# Fitting a helical minibinder to a bacterial HU protein

A lone aspartate sits at the end of a target helix, on the rim of a patch rich in valine and alanine. It belongs to an HU family DNA-binding protein, one of the small proteins that help bacteria compact their chromosomes. Facing it is a 90-residue minibinder.

Target sequence: MNKRELVEAVCEQLQTTKTAAEETVNVVLKAVQEGVKADGQVSVAGFGTWNLRQRAARTGRNPQTGEPMQIKASTSVGFKPAKAWKDSLN

Starting binder: MSAARKLISAAKSLLKKAKKQGDPSALATLVQALFVINTAAAIVQANEENGGGVSPAEIEALKKELRELRKENRELNKYKQAVFEALKHQ

Predicted complex (target, then binder):
């Protein structure tokens, strides 16, 4: 399922226009993105939690040569489903 | 909590927009606003349950604001539906 199909599903469930459904999906997704960036976490009851993951720059070893190399800092996002959601899958 | 505040701000903008719109558009905008309100409420609930570093006073203030937004959404929906029904009989 891609974003277009998600918006269509929301449109059908809410019995609204496709434009309104798309705007609603975008507002929510954007709020989650900005919240993770600003606060490090967004948690939605019954659904799950997104967490910001930051890895500091460090010196590591080249696995091919064994020589020191610079490993760049990185930022990523993890998601952990709520217990209620995980329980519903069993 | 910035995700919840952003969604509350978006909901307020949608309610202002709905007040200015004609009946078909206003009803779709009110559906959008309700979805955004409910999403913000789920975020606030998750932070209350997890103790995410937000004071109990801030949690209660956000819960009150969301209750007021839900009430406003409900009353405006009733008003717009009543106006629409009246116009059908002109």
């Amino acid at each position: 399922m891609n974003k277009r199909e998600l918006v269509e599903a929301v449109c059908e469930q809410l019995q609204t226009t496709k434009t309104a459904a798309e705007e609603t999906v975008n507002v929510v997704l954007k709020a989650v993105q900005e919240g993770v960036k600003a606060d490090g976490q967004v948690s939605v009851a019954g659904f799950g939690t997104w967490n910001l993951r930051q890895r500091a720059a460090r010196t590591g070893r080249n696995p091919q040569t064994g020589e020191p190399m610079q490993i760049k800092a990185s930022t990523s996002v993890g998601f952990k489903p709520a217990k209620a959601w995980k329980d519903s899958l069993n | 909590m910035s995700a919840a505040r952003k969604l509350i701000s978006a909901a307020k903008s949608l309610l202002k927009k709905a007040k200015k719109q004609g009946d078909p558009s206003a009803l779709a905008t009110l559906v959008q606003a309700l979805f955004v309100i409910n999403t913000a409420a789920a975020i606030v609930q998750a932070n209350e349950e997890n103790g995410g570093g937000v004071s109990p006073a801030e949690i209660e203030a956000l819960k009150k604001e969301l209750r007021e937004l839900r009430k406003e959404n409900r009353e405006l929906n009733k008003y717009k539906q009543a106006v629409f029904e009246a116009l059908k009989h002109q």

The aspartate, Asp39, meets the binder's N-terminus. The binder's first helix lies against target Val27, Val28 and Ala31, while its second runs from target Leu14 to the strand carrying Val42, Ser43 and Val44.

Every structure and binding outcome here is predicted, with nothing measured at the bench. Each candidate is made from and compared with the template, meaning the best design so far.

## Q32I

Computationally, the binder carrying Q32I binds less well than the template. Binder Gln32, on the second helix, rests against target Ala20 and hydrogen-bonds to its backbone and to Glu23. Isoleucine's side chain cannot make those bonds, a plausible cause of the loss, though the candidate has no reliable pose to inspect. Gln32 stays.

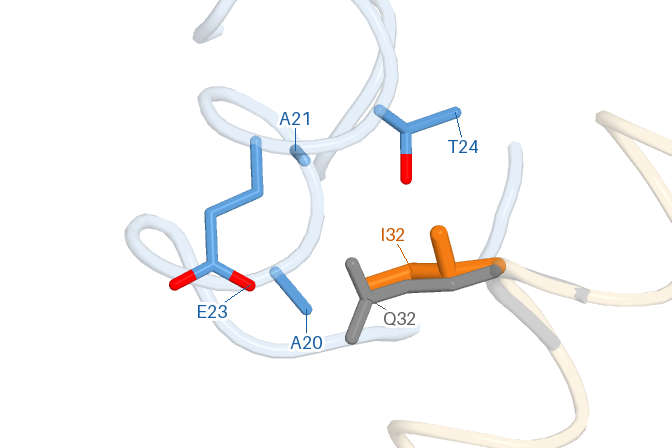
Q32I overlaid on the template's pose, with the old side chain in gray, the new one in orange and target Ala20, Glu23 and Thr24 in blue. Dashes in these pictures mark polar contacts in a single prediction; only those that persist from model to model count as bonds in the text.

## L7I

If L7I is tested, it should come out behind the template. Leu7, on the binder's first helix, nestles against target Val27, Val28 and Ala31. Isoleucine is just as greasy but branches closer to the backbone, so shape may matter here. No convincing arrangement of the complex emerges, and Leu7 is kept.

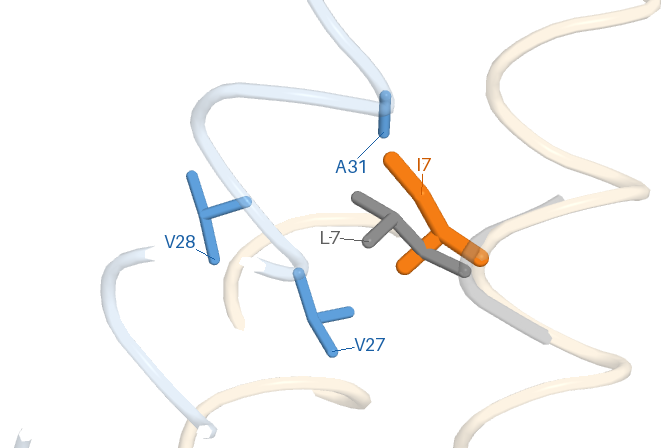
L7I overlaid on the template's pose, beside target Val27, Val28 and Ala31.

## V31R

With V31R, predicted binding improves greatly over the template. Val31, on the binder's second helix, simply leans on target Leu14. Arginine hydrogen-bonds to the backbone of both Leu14 and Gln15 and lies against Gln15. Its long reach and hydrogen-bond donors seem well suited to this loop. Elsewhere, binder Ala28 gains contact with target Thr16, while binder Phe35 loses target Val28. This candidate becomes the template.

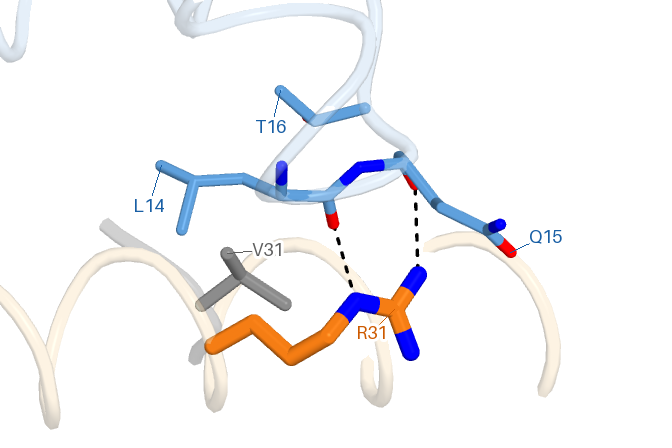
V31R with target Leu14, Gln15 and Thr16.

## A3K

So here's the deal with A3K: it is predicted to bind far worse. Ala3, near the start of the binder's first helix, tucks its methyl group against target Ala31 and Val42. A long, charged lysine probably fits poorly in that small nonpolar space, although the candidate cannot be placed with confidence. Ala3 remains.

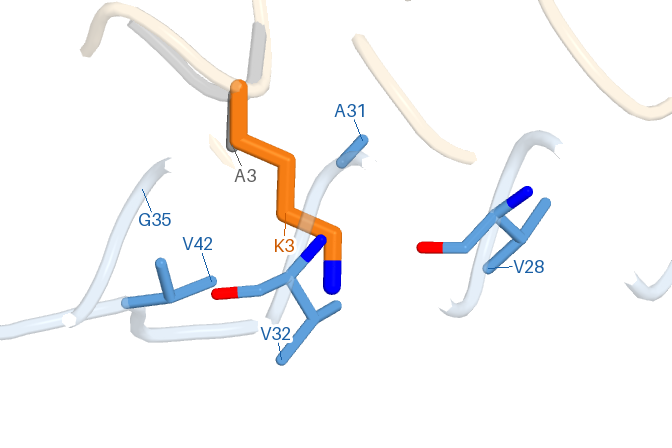
A3K overlaid on the template's pose, near target Ala31, Gly35 and Val42.

## Q32W

For binding to the target, Q32W is predicted to be highly detrimental. In the current template, binder Gln32 still touches target Ala20 and bonds to its backbone, with Thr24 now its other hydrogen-bond partner. Tryptophan may be too bulky and rigid to sit so close to the target helix. Its contacts are too uncertain to describe, and the change is dropped.

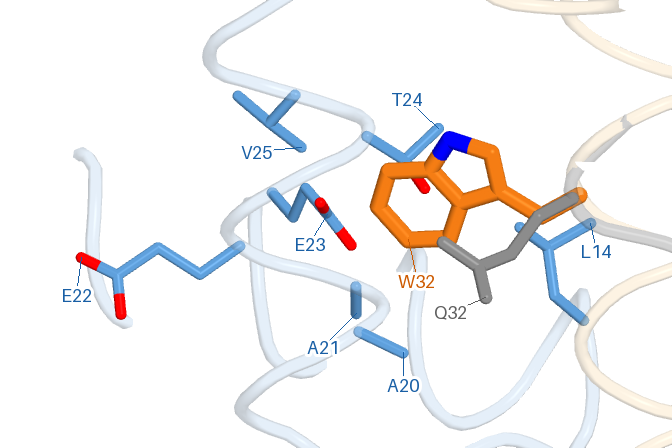
Q32W overlaid on the template's pose, near target Leu14, Ala20, Glu23 and Thr24.

## A42F

In the calculations, A42F compares unfavorably with the template. Ala42, on the binder's second helix, makes a backbone-to-backbone hydrogen bond with target Ala45. Phenylalanine keeps that bond and adds packing against target Val44 and Ala45, so the contacts do not explain the decline. The template keeps its alanine.

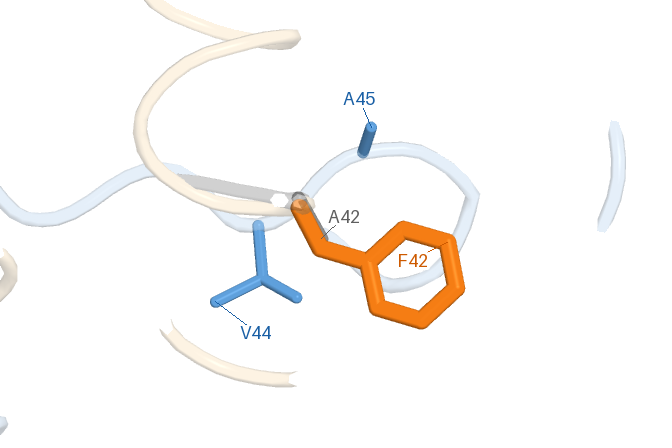
A42F with target Val44 and Ala45.

## Q32H

Put to the test, Q32H should trail the template. Histidine keeps glutamine's hydrogen bond to target Thr24, adds one to Thr16, and touches Leu14, Thr16, Ala20, Ala21 and Thr24. However, the bond to the Ala20 backbone disappears, binder Ala28 loses target Thr16, and binder Arg31 no longer lies against target Gln15. Those losses may outweigh the broader contact. Gln32 stays.

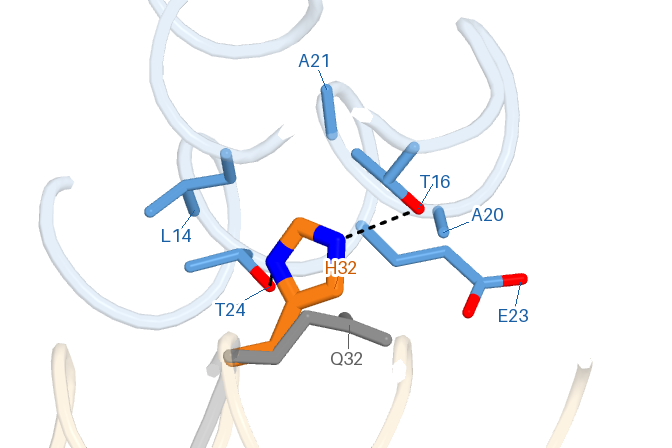
Q32H with target Leu14, Thr16, Ala20, Ala21 and Thr24.

## A46H

With A46H, modelled binding deteriorates sharply. Ala46, on the binder's second helix, sits directly against target Ser43, Val44 and Ala45. There is probably too little room for a histidine ring where helix and strand come this close, but no trustworthy pose is available to confirm it. The template is unchanged.

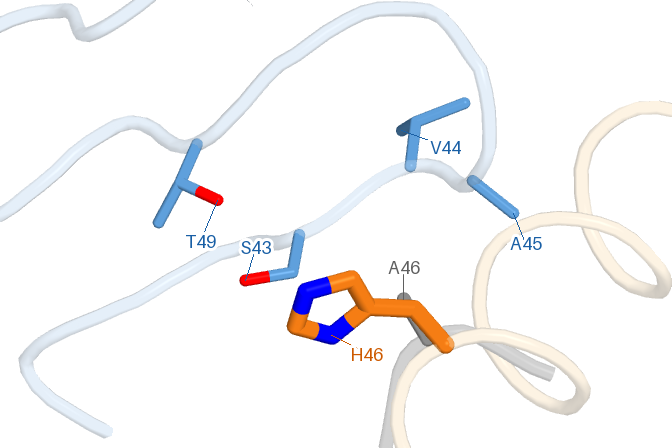
A46H with target Ser43, Val44, Ala45 and Thr49.

## I43E

The story with I43E is that it is expected to bind much more weakly. Ile43, on the binder's second helix, makes a hydrophobic contact with target Val44. Glutamate would bring a charge to that nonpolar surface, where shedding its water is likely to be costly. The candidate's position on the target is unresolved, and Ile43 is retained.

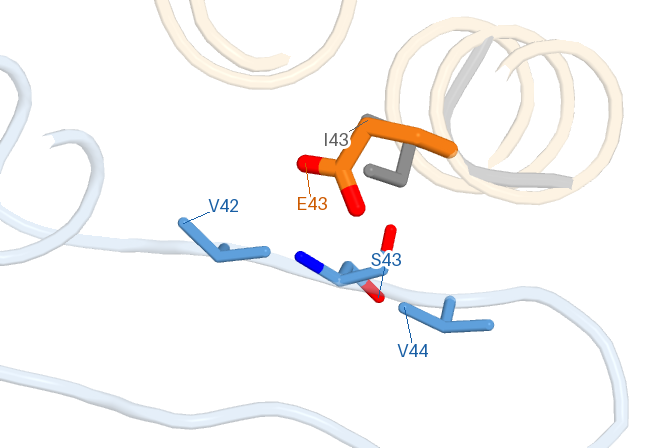
I43E overlaid on the template's pose, beside target Val42, Ser43 and Val44.

## A42Q

For predicted binding, A42Q is roughly neutral. Glutamine preserves the backbone hydrogen bond that binder Ala42 makes with target Ala45, bonds to that same backbone through its side chain, and touches target Val44. The position evidently can accept a longer residue, but the added contacts bring no clear benefit. The change is not carried forward.

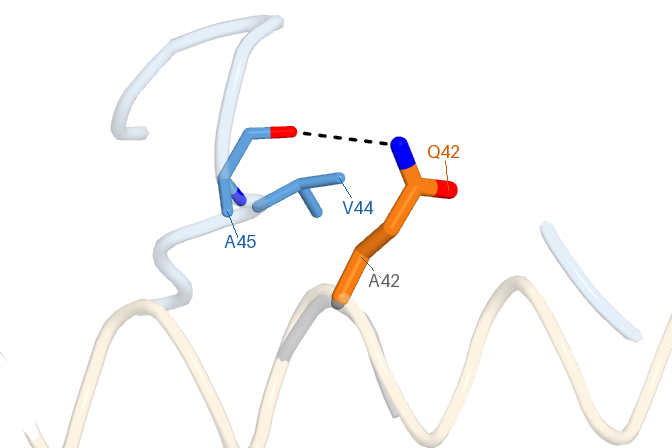
A42Q with target Val44 and Ala45.

## R31M

Computationally, the binder carrying R31M binds far less well than the template. Methionine rests on target Leu14 but gives up arginine's hydrogen bonds to the Leu14 and Gln15 backbone. Binder Phe35 regains target Val28 and binder Ala28 loses target Thr16, restoring the pattern seen with valine. This suggests that length alone is not enough and that arginine's polar tip matters. Arg31 stays.

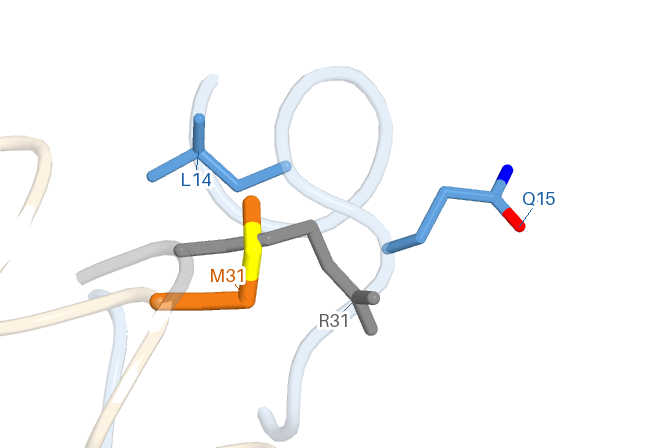
R31M with target Leu14 and Gln15.

## S2L

If S2L is tested, it should come out about level with the template. Ser2, at the start of the binder's first helix, hydrogen-bonds to target Asp39 through both backbone and side chain. Leucine keeps the backbone bond and trades the other for packing against target Glu34 and Ala38. The exchange appears to be even, and Ser2 remains.

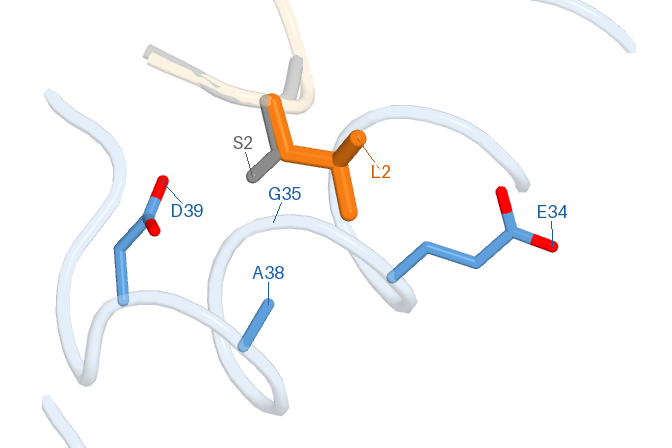
S2L with target Glu34, Ala38 and Asp39.

## A46G

With A46G, computed binding improves over the template. Where binder Ala46 presses on target Ser43, Val44 and Ala45, glycine only grazes Ser43 and Ala45. Binder Asn50 recovers a hydrogen bond to target Ser43 that the starting design also has, while binder Ile43 loses target Val44. Glycine usually costs a helix some stability, but removing the methyl group may let this one settle better against the strand. This candidate becomes the template, with Arg31 and Gly46 in place.

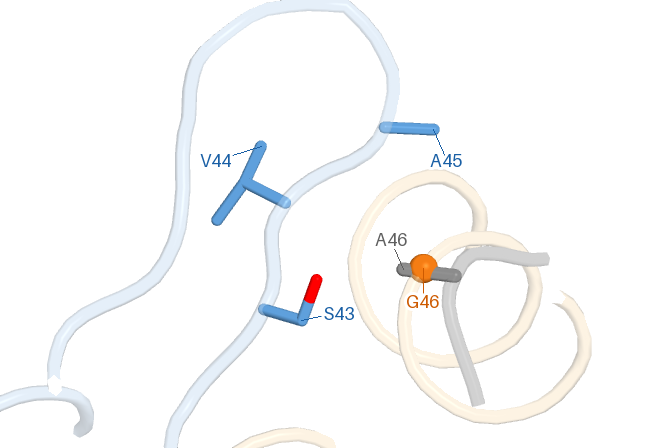
A46G with target Ser43, Val44 and Ala45.

## I43Y

Here's how I43Y shapes up: it is predicted to bind far worse. Binder Ile43 now sits against target Val42. Tyrosine brings a broad ring and a polar hydroxyl, which may be more than this snug hydrophobic spot can hold. Without a dependable pose, that remains an inference. Ile43 is kept.

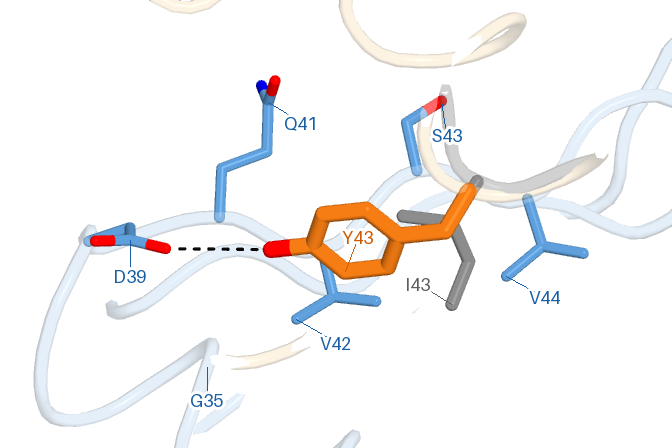
I43Y overlaid on the template's pose, near target Asp39, Gln41, Val42 and Val44.

## A42G

For binding to the target, A42G is expected to be detrimental. The backbone hydrogen bond to target Ala45 survives, but farther along the helix, binder Gln32 stops packing against target Ala20 and binder Phe35 loses target Leu14. Another glycine one turn from Gly46 may loosen the binder's helix. Ala42 stays.

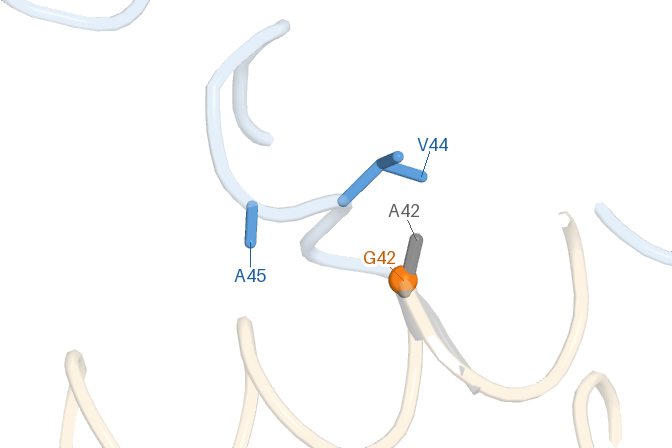
A42G with target Val44 and Ala45.

## A3N

As modelled, A3N compares very unfavorably with the template. Binder Ala3 touches target Ala31 and Val42, whereas asparagine touches Ala31 and Gly35. Binder Met1 and Ser2 also lose their hydrogen bonds to target Asp39. A larger, polar residue seems to leave the nonpolar niche and dislodge the N-terminus with it. The change is dropped.

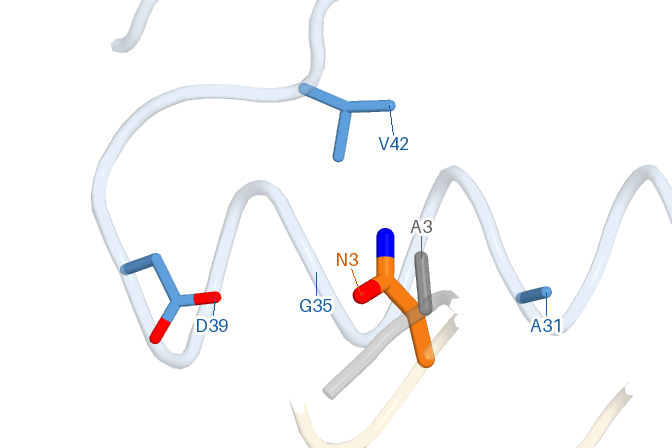
A3N with target Ala31, Gly35, Asp39 and Val42.

## K6I

If K6I is tested, it should come out ahead of the template. Lys6, on the binder's first helix, lies against target Ala31 and Glu34 and forms a salt bridge with Glu34. Isoleucine touches both without the bridge. Exposed salt bridges are often worth little, and a less flexible hydrophobic side chain may cover this surface better. Meanwhile, binder Gln32 gains a hydrogen bond to target Glu23 and loses its packing against Ala20. The change is kept.

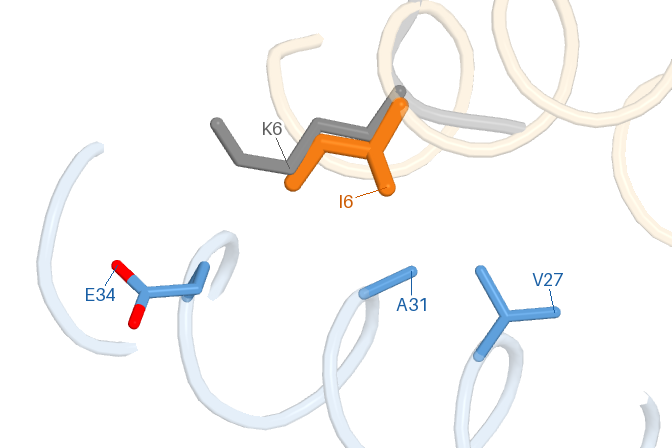
K6I with target Val27, Ala31 and Glu34.

## K6I, V31R and A46G together

The best design of the series carries K6I, V31R and A46G. It is predicted to bind far better than the starting binder, and its interface is modelled with confidence.

Final binder: MSAARILISAAKSLLKKAKKQGDPSALATLRQALFVINTAAAIVQGNEENGGGVSPAEIEALKKELRELRKENRELNKYKQAVFEALKHQ

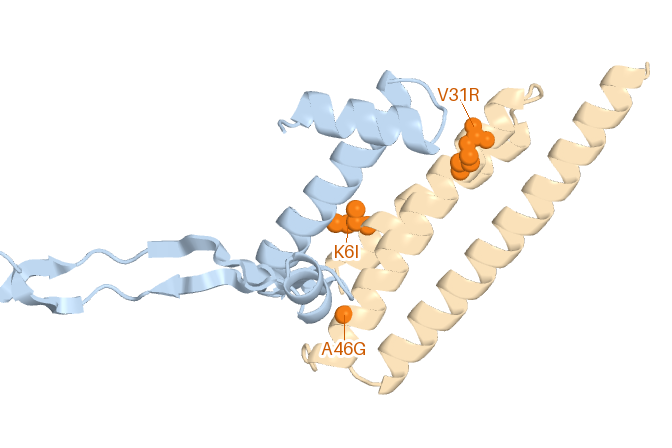
The whole final complex, with the target in pale blue, the binder in pale orange and the side chains that differ from the start as orange spheres.

## What this target wants from a binder

Along the binder's first helix, the predictions favor nonpolar side chains of particular shapes: a small alanine at position 3, isoleucine over lysine at 6, and leucine over isoleucine at 7. All gather around target Ala31. The binder's N-terminal backbone bonds to target Asp39, with either serine or leucine acceptable at position 2.

On the second helix, they favor polar side chains that reach the target's backbone: Arg31 for the loop at Leu14 and Gln15, and Gln32 for Ala20, with further bonds to Glu23 and Thr24. Binder Phe35 and Thr39 pack in the middle of the interface, though no candidate probes them.

Beside the target strand, the preference is for a compact surface: binder Ile43 against target Val42, Gly46 at the close approach, and Asn50 bonding to target Ser43 and Thr49. Binder position 42 does better with alanine or glutamine than with phenylalanine or glycine.

The predictions argue against larger polar residues at binder position 3, purely hydrophobic ones at 31, and isoleucine or rings at 32. They also disfavor a negative charge or an aromatic ring at 43, and added bulk at 46.